The target is an aspartyl protease inhibitor from the roundworm Toxocara canis, or possibly one domain of it. Its binding site combines a largely hydrophobic helical surface with a short strand and nearby loops.

Target sequence: MHLKKHEGFLKPGLQDGNKLYLGDILIRNLTKNDELLKKAYDEQVSEYNEKLKGVNELVRKGEKAVNVPQPPLIPKYCRDYDTTEFLFDGCVVLNSKVYVNGTEKRHLSPEEVDQMRKFINDTIDFLDYQNRIYQKGSGLEAALAIAAVQQPERPKISC

Starting minibinder: MSGLTVEEAIKLFKEKIKEFKEIAKKKDKTKEDYDRLADLQLQIARLFFYLIMSSLTQKQYDEIAKEYKEASELFKKVYEEAQQ

Predicted structure:
Amino acid sequence: MHLKKHEGFLKPGLQDGNKLYLGDILIRNLTKNDELLKKAYDEQVSEYNEKLKGVNELVRKGEKAVNVPQPPLIPKYCRDYDTTEFLFDGCVVLNSKVYVNGTEKRHLSPEEVDQMRKFINDTIDFLDYQNRIYQKGSGLEAALAIAAVQQPERPKISC
Amino acid sequence: MSGLTVEEAIKLFKEKIKEFKEIAKKKDKTKEDYDRLADLQLQIARLFFYLIMSSLTQKQYDEIAKEYKEASELFKKVYEEAQQ
Repeated sequence: MHLKKHEGFLKPGLQDGNKLYLGDILIRNLTKNDELLKKAYDEQVSEYNEKLKGVNELVRKGEKAVNVPQPPLIPKYCRDYDTTEFLFDGCVVLNSKVYVNGTEKRHLSPEEVDQMRKFINDTIDFLDYQNRIYQKGSGLEAALAIAAVQQPERPKISC
Repeated sequence: MSGLTVEEAIKLFKEKIKEFKEIAKKKDKTKEDYDRLADLQLQIARLFFYLIMSSLTQKQYDEIAKEYKEASELFKKVYEEAQQ
């Protein structure tokens, strides 16, 4: 099965010229200040992608990859939106809304929103903890420490 | 974009899980076997992180999360064996 190319947590609000999109939804035009923030973010993403190429090559070869970079923070003009797209069986969750066949069907409940936010935060914490362990060493002790970290749990969403 | 695709990362993850389980099941593990299991756990965890940050379907996510949990629990048993 071939999946559409997505970067998951790395997908900021899509910009097309001076416009801010969330998925295919036009949100608004970028201000001049937004464009400056976008330029700074694009430079940080370019830097992140360069570092990630090195890490991915080590992973592909089956070698130890240390110092996995954190994704850059999304620009302020995107932070009111959850730009992460989650694929479920029969729907897509984007920006706290459930879409079926491209049509918004409902909002997530406050509880579901909290669960999604917890998952995103737990995933970032998981990366941070992995990086600290990998920096300290390897072998059985490092592998045990990694195995003992509670993995993030993605909430289940009804379509 | 350059780097691993989601499909390539899933394939690599499953290959590492398979090798991990094959070695973990050996009755008379050598020092090299334990060293390899530790290396595999670290590689599997790295791949798991990349995958959960990707746009996985719920079915793909459930499978990957289940396999990672099983490998982590199995490694805890492997570690206890190595201490004896």

This 84-residue binder meets the target mainly through helices 2 and 3. All structures and binding effects described here are computed, not measured in a laboratory. Each mutant is made from and compared with the incumbent, the best design so far.

## Mutant 1

With T5S, I52L and F75M, predicted binding is improved. In helix 2, L52 keeps isoleucine's contacts with target T123 and P152 and adds F119, perhaps because leucine's branching fits better. In helix 3, M75 retains target A143 and A147 but gives up L140 and L144. Loop position 5 makes no lasting contact either way. The binder also shifts, so no single mutation can take the credit. All three pass into the new incumbent.

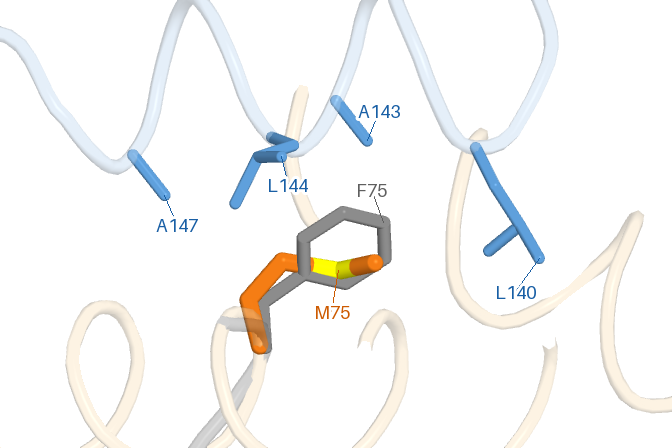
F75M beside target L140, A143, L144 and A147, with the old binder overlaid on the new pose (old side chain gray, new orange, target residues blue). Only one of the repeated predictions is pictured each time, with dashes for its possible hydrogen bonds; the description keeps to bonds found in a majority of the models.

## Mutant 2

A38I and Y61E lower predicted affinity sharply. In helix 2, the larger I38 adds target A143 to its contacts with G139 and L140. In helix 3, E61 forms a salt bridge with target R154 but loses tyrosine's hydrogen bond to that residue's backbone. Binder L56 also loses its bond to R154, suggesting that charge pairing cannot replace the original arrangement.

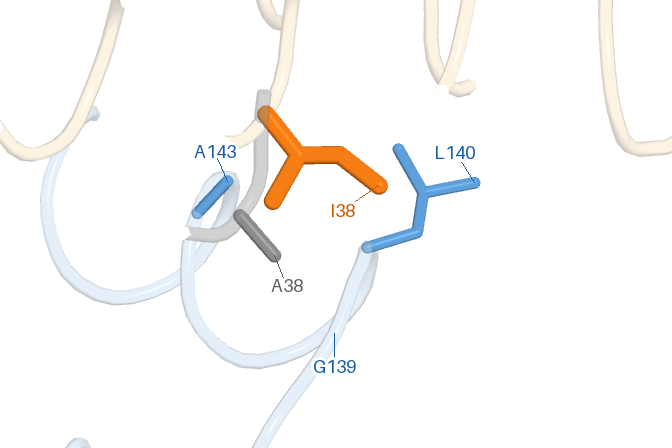
A38I with target G139, L140 and A143.

## Mutant 3

S2A and F49L leave predicted binding essentially unchanged. A2, near the N-terminus, touches target L52. In helix 2, L49 keeps target F126 and L127 and gains Q130, while losing F9, P71 and T123. A smaller hydrophobic residue appears tolerable here, but the incumbent stays.

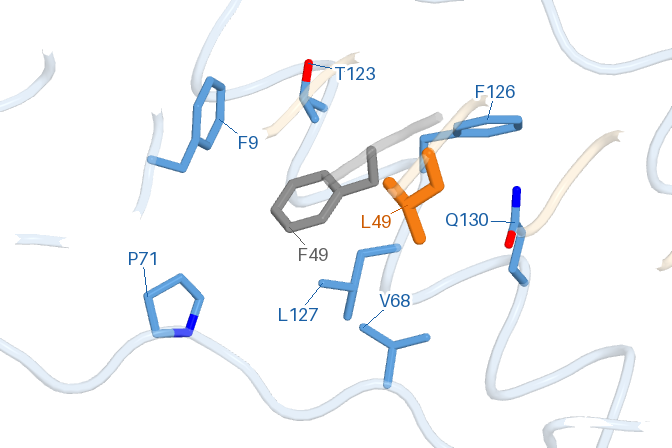
F49L among target residues including T123, F126, L127 and Q130.

## Mutant 4

Q43R, Q58E and Y68V greatly reduce predicted binding. No reliable binding geometry emerges, so only the old contacts can be read. In helix 3, Q58 hydrogen-bonds to target R154, and Y68 lies against target F126 and Q151. Q43, in helix 2, only grazes the target. Losing the helix 3 interactions is a plausible cause.

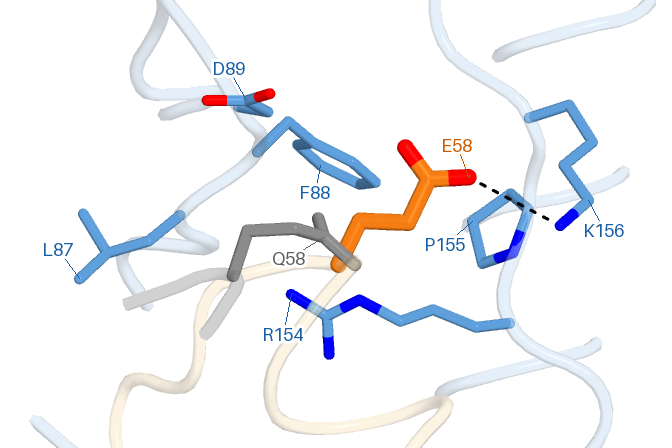
The Q58E site with target L87, F88, D89 and R154 to K156.

## Mutant 5

After A65T, Y79E and A82E, all in helix 3, predicted affinity is about the same. T65 preserves a backbone hydrogen bond to target Q151. E79 keeps target L144 but loses tyrosine's contacts with L140 and E141, while E82 now reaches L140. These changes may offset one another, and none is retained.

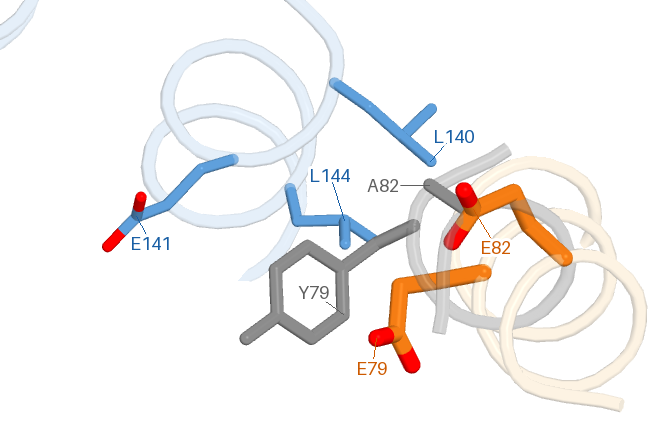
Y79E and A82E with target L140, E141 and L144.

## Mutant 6

The combination Y34S, Q58I and Y68D comes out behind in the prediction. S34, in helix 2, loses contact with target L140. I58 touches target M1, but its side chain cannot hydrogen-bond to R154. D68 bonds to target Q151 and leaves F126. Removing two aromatic rings probably leaves hydrophobic target surface less well covered.

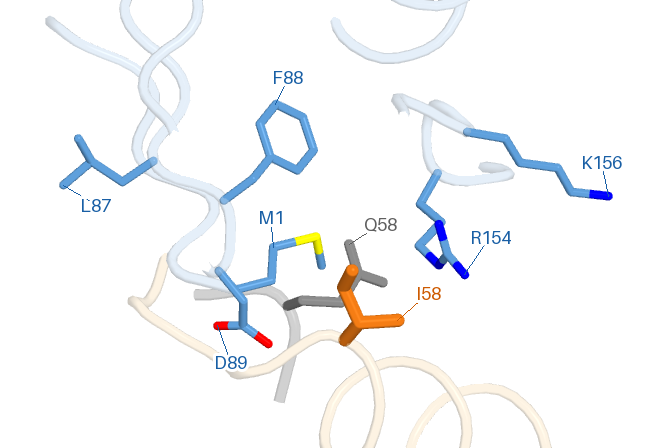
Q58I with target M1, L87, F88, D89, R154 and K156.

## Mutant 7

Q41V and Q58W are expected to reduce affinity. In helix 2, V41 retains target A143 but no longer reaches A147. W58 spreads across target F88 and R154 to I157, giving up the hydrogen bond to R154. Its broader contact does not rescue this pair.

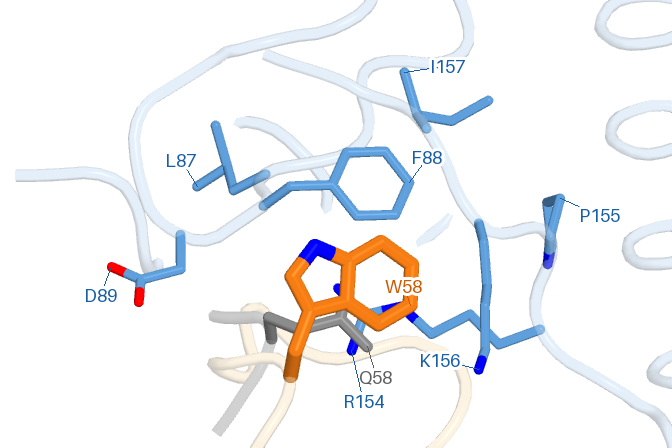
Q58W with target L87, F88, D89 and R154 to I157.

## Mutant 8

With G3S, L42I and R46T, predicted affinity decreases. Loop position 3 remains marginal. In helix 2, I42 keeps target Y134 but loses I146. R46 lies along target V68, Q70 and Y134, hydrogen-bonding to Q70 and the V68 backbone; T46 instead bonds to Q130. Threonine probably lacks the reach to replace arginine.

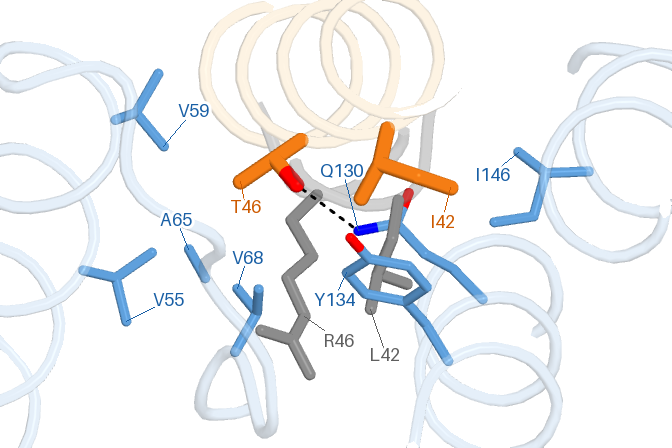
R46T and L42I with target residues including V68, Q130, Y134 and I146.

## Mutant 9

Predicted affinity is lower for R46S, F48W and Y50E, all in helix 2. S46 hydrogen-bonds to target Y134 but loses V68 and Q70. W48 contacts target F126 and Q151, as phenylalanine does, and E50 trades packing against target F9 for a hydrogen bond to N56. Shortening residue 46 again accompanies a loss, though the other mutations may contribute.

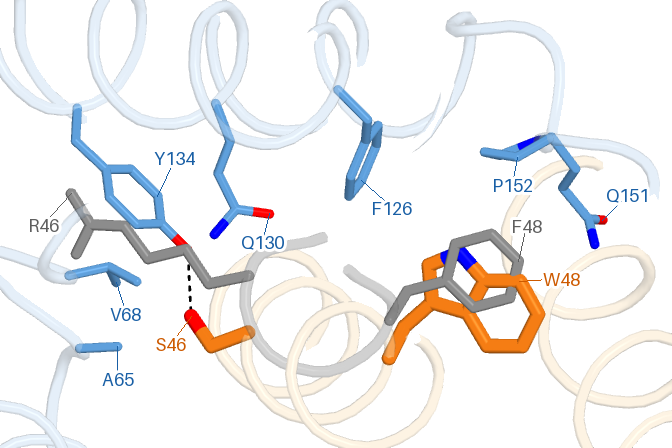
R46S and F48W with target residues including V68, F126, Y134 and Q151.

## Mutant 10

A45L, Q58M and Y61F come out far behind in the prediction. The complex cannot be modelled with confidence. Both helix 3 mutations remove polar groups from side chains that hydrogen-bond to target R154. Leucine may also crowd position 45 in helix 2, where the backbone lies close enough to bond to target Q130.

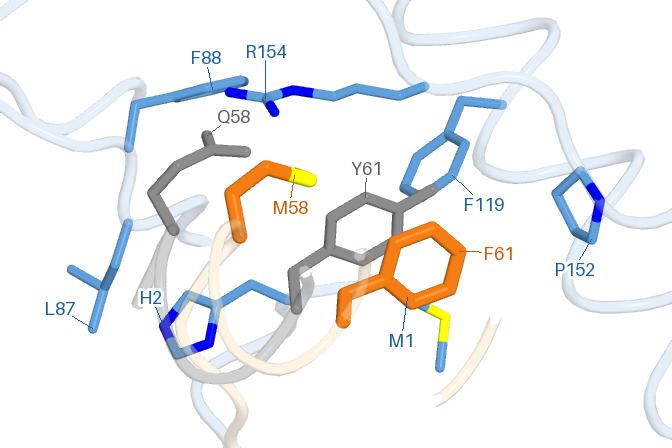
The Q58M and Y61F sites with target residues including L87, F88, F119 and R154.

## Mutant 11

For E8D and Q43E, predicted binding is practically unchanged. D8, in helix 1, forms a salt bridge with target R60, and E43 rests against target V68. Both positions previously only brushed the target, and new contacts at this edge seem to add little. The incumbent stands.

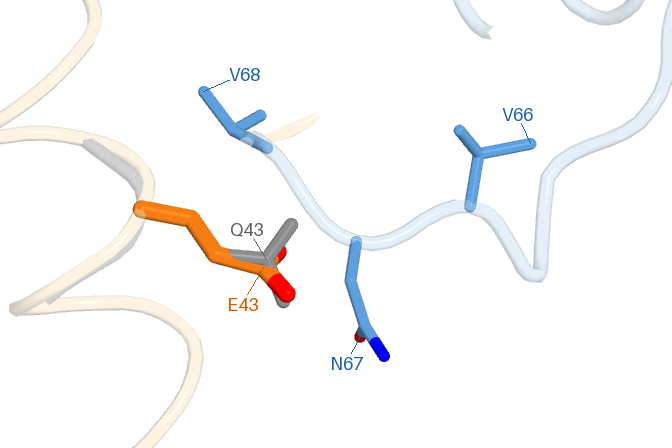
Q43E with target V66, N67 and V68.

## Mutant 12

A45S, F48I and L56E cause a large drop in predicted affinity. S45 adds a hydrogen bond to target Y134, but I48 keeps only F126, losing Q151. In the loop between helices 2 and 3, E56 loses the backbone bond to target R154. Binder L52 also leaves target F119 and T123, suggesting that the shifted helix sits less snugly.

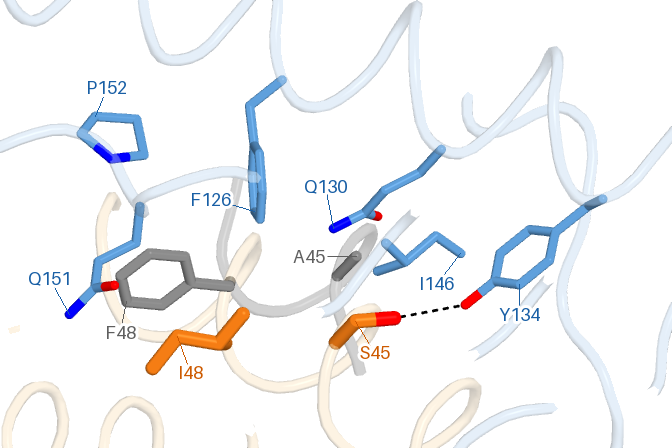
A45S and F48I with target residues including F126, Q130, Y134 and Q151.

## Mutant 13

With L12K and Q41F, predicted affinity increases. Position 12, in helix 1, goes from marginal contact to none that persists. F41 keeps target A143 and A147 and adds I146. A broad nonpolar ring should suit these small alanines and the adjacent isoleucine, covering surface that valine did not reach. Q41F is thus the likelier cause, although it is not tested alone. Both mutations enter the incumbent.

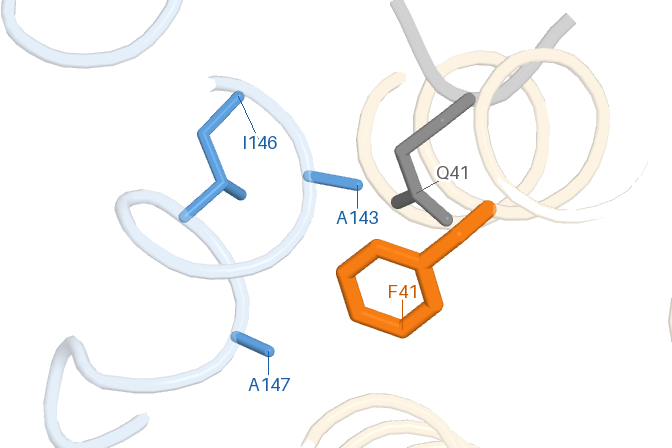
Q41F with target A143, I146 and A147.

## Mutant 14

Predicted binding is reduced by F49P, S55P and Y61Q. P49 loses target T123, and proline, lacking a backbone NH, may distort helix 2. In the following loop, P55 touches target L87 but loses serine's hydrogen bond to the E85 backbone. Q61 still touches target R154 without bonding to its backbone.

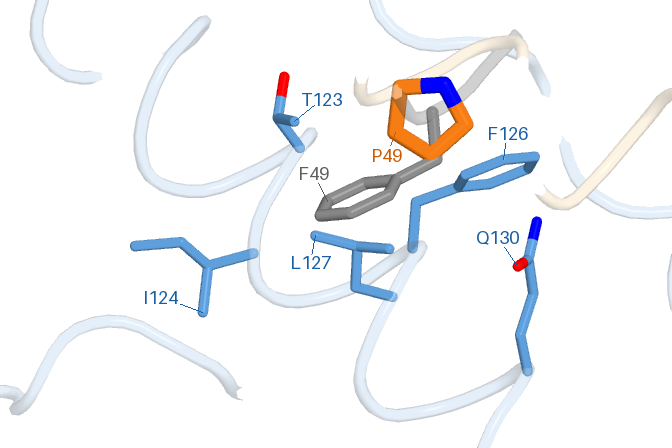
F49P with target T123, I124, F126, L127 and Q130.

## Mutant 15

E7I and F49E come out behind in the prediction. Position 7, in helix 1, makes no persistent contact before or after. E49 hydrogen-bonds to target Q70 and touches L127 and Q130, but abandons T123 and F126. A carboxylate probably suits this hydrophobic patch poorly, whereas leucine was tolerated.

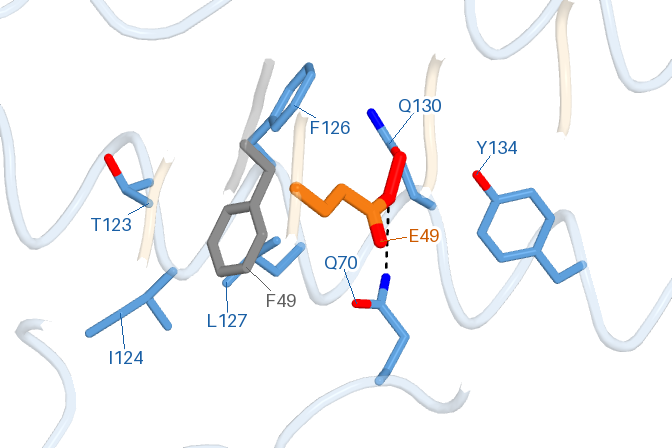
F49E with target residues including Q70, T123, F126 and L127.

## The final design and its interface

The best design is mutant 13, carrying T5S, L12K, Q41F, I52L and F75M. Its predicted affinity is higher than the starting design's, and its interface is modelled with confidence.

Final sequence: MSGLSVEEAIKKFKEKIKEFKEIAKKKDKTKEDYDRLADLFLQIARLFFYLLMSSLTQKQYDEIAKEYKEASELMKKVYEEAQQ

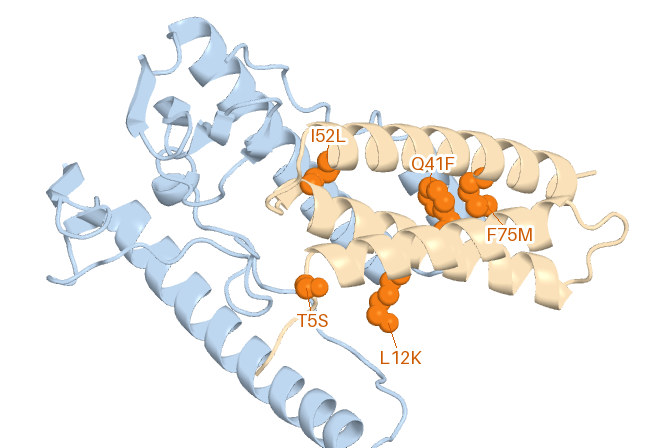
The final complex, with the target pale blue, the binder pale orange and side chains that differ from the start as orange spheres.

The predictions favor hydrophobic coverage of the target's helices: binder F41 over A143, I146 and A147, M75 beside it, L42 against Y134, F48 and F49 around F126, and L52 against F119, T123 and P152. Position 49 appears to accept leucine, and position 45 is best left as alanine.

Around this core, they favor particular polar contacts. Binder R46 reaches target Q70 and N131, Q58 and Y61 hydrogen-bond to target R154, and residues 55 to 58 bond to the backbone of target E85 and L87. Every mutant that replaces R46, Q58, Y61 or Y68 has lower predicted affinity, although each carries other mutations too.

The predictions therefore argue against shortening R46, removing the ring at 68, placing charge or proline at 49, and trading the hydrogen bonds to target R154 for bulk or a salt bridge.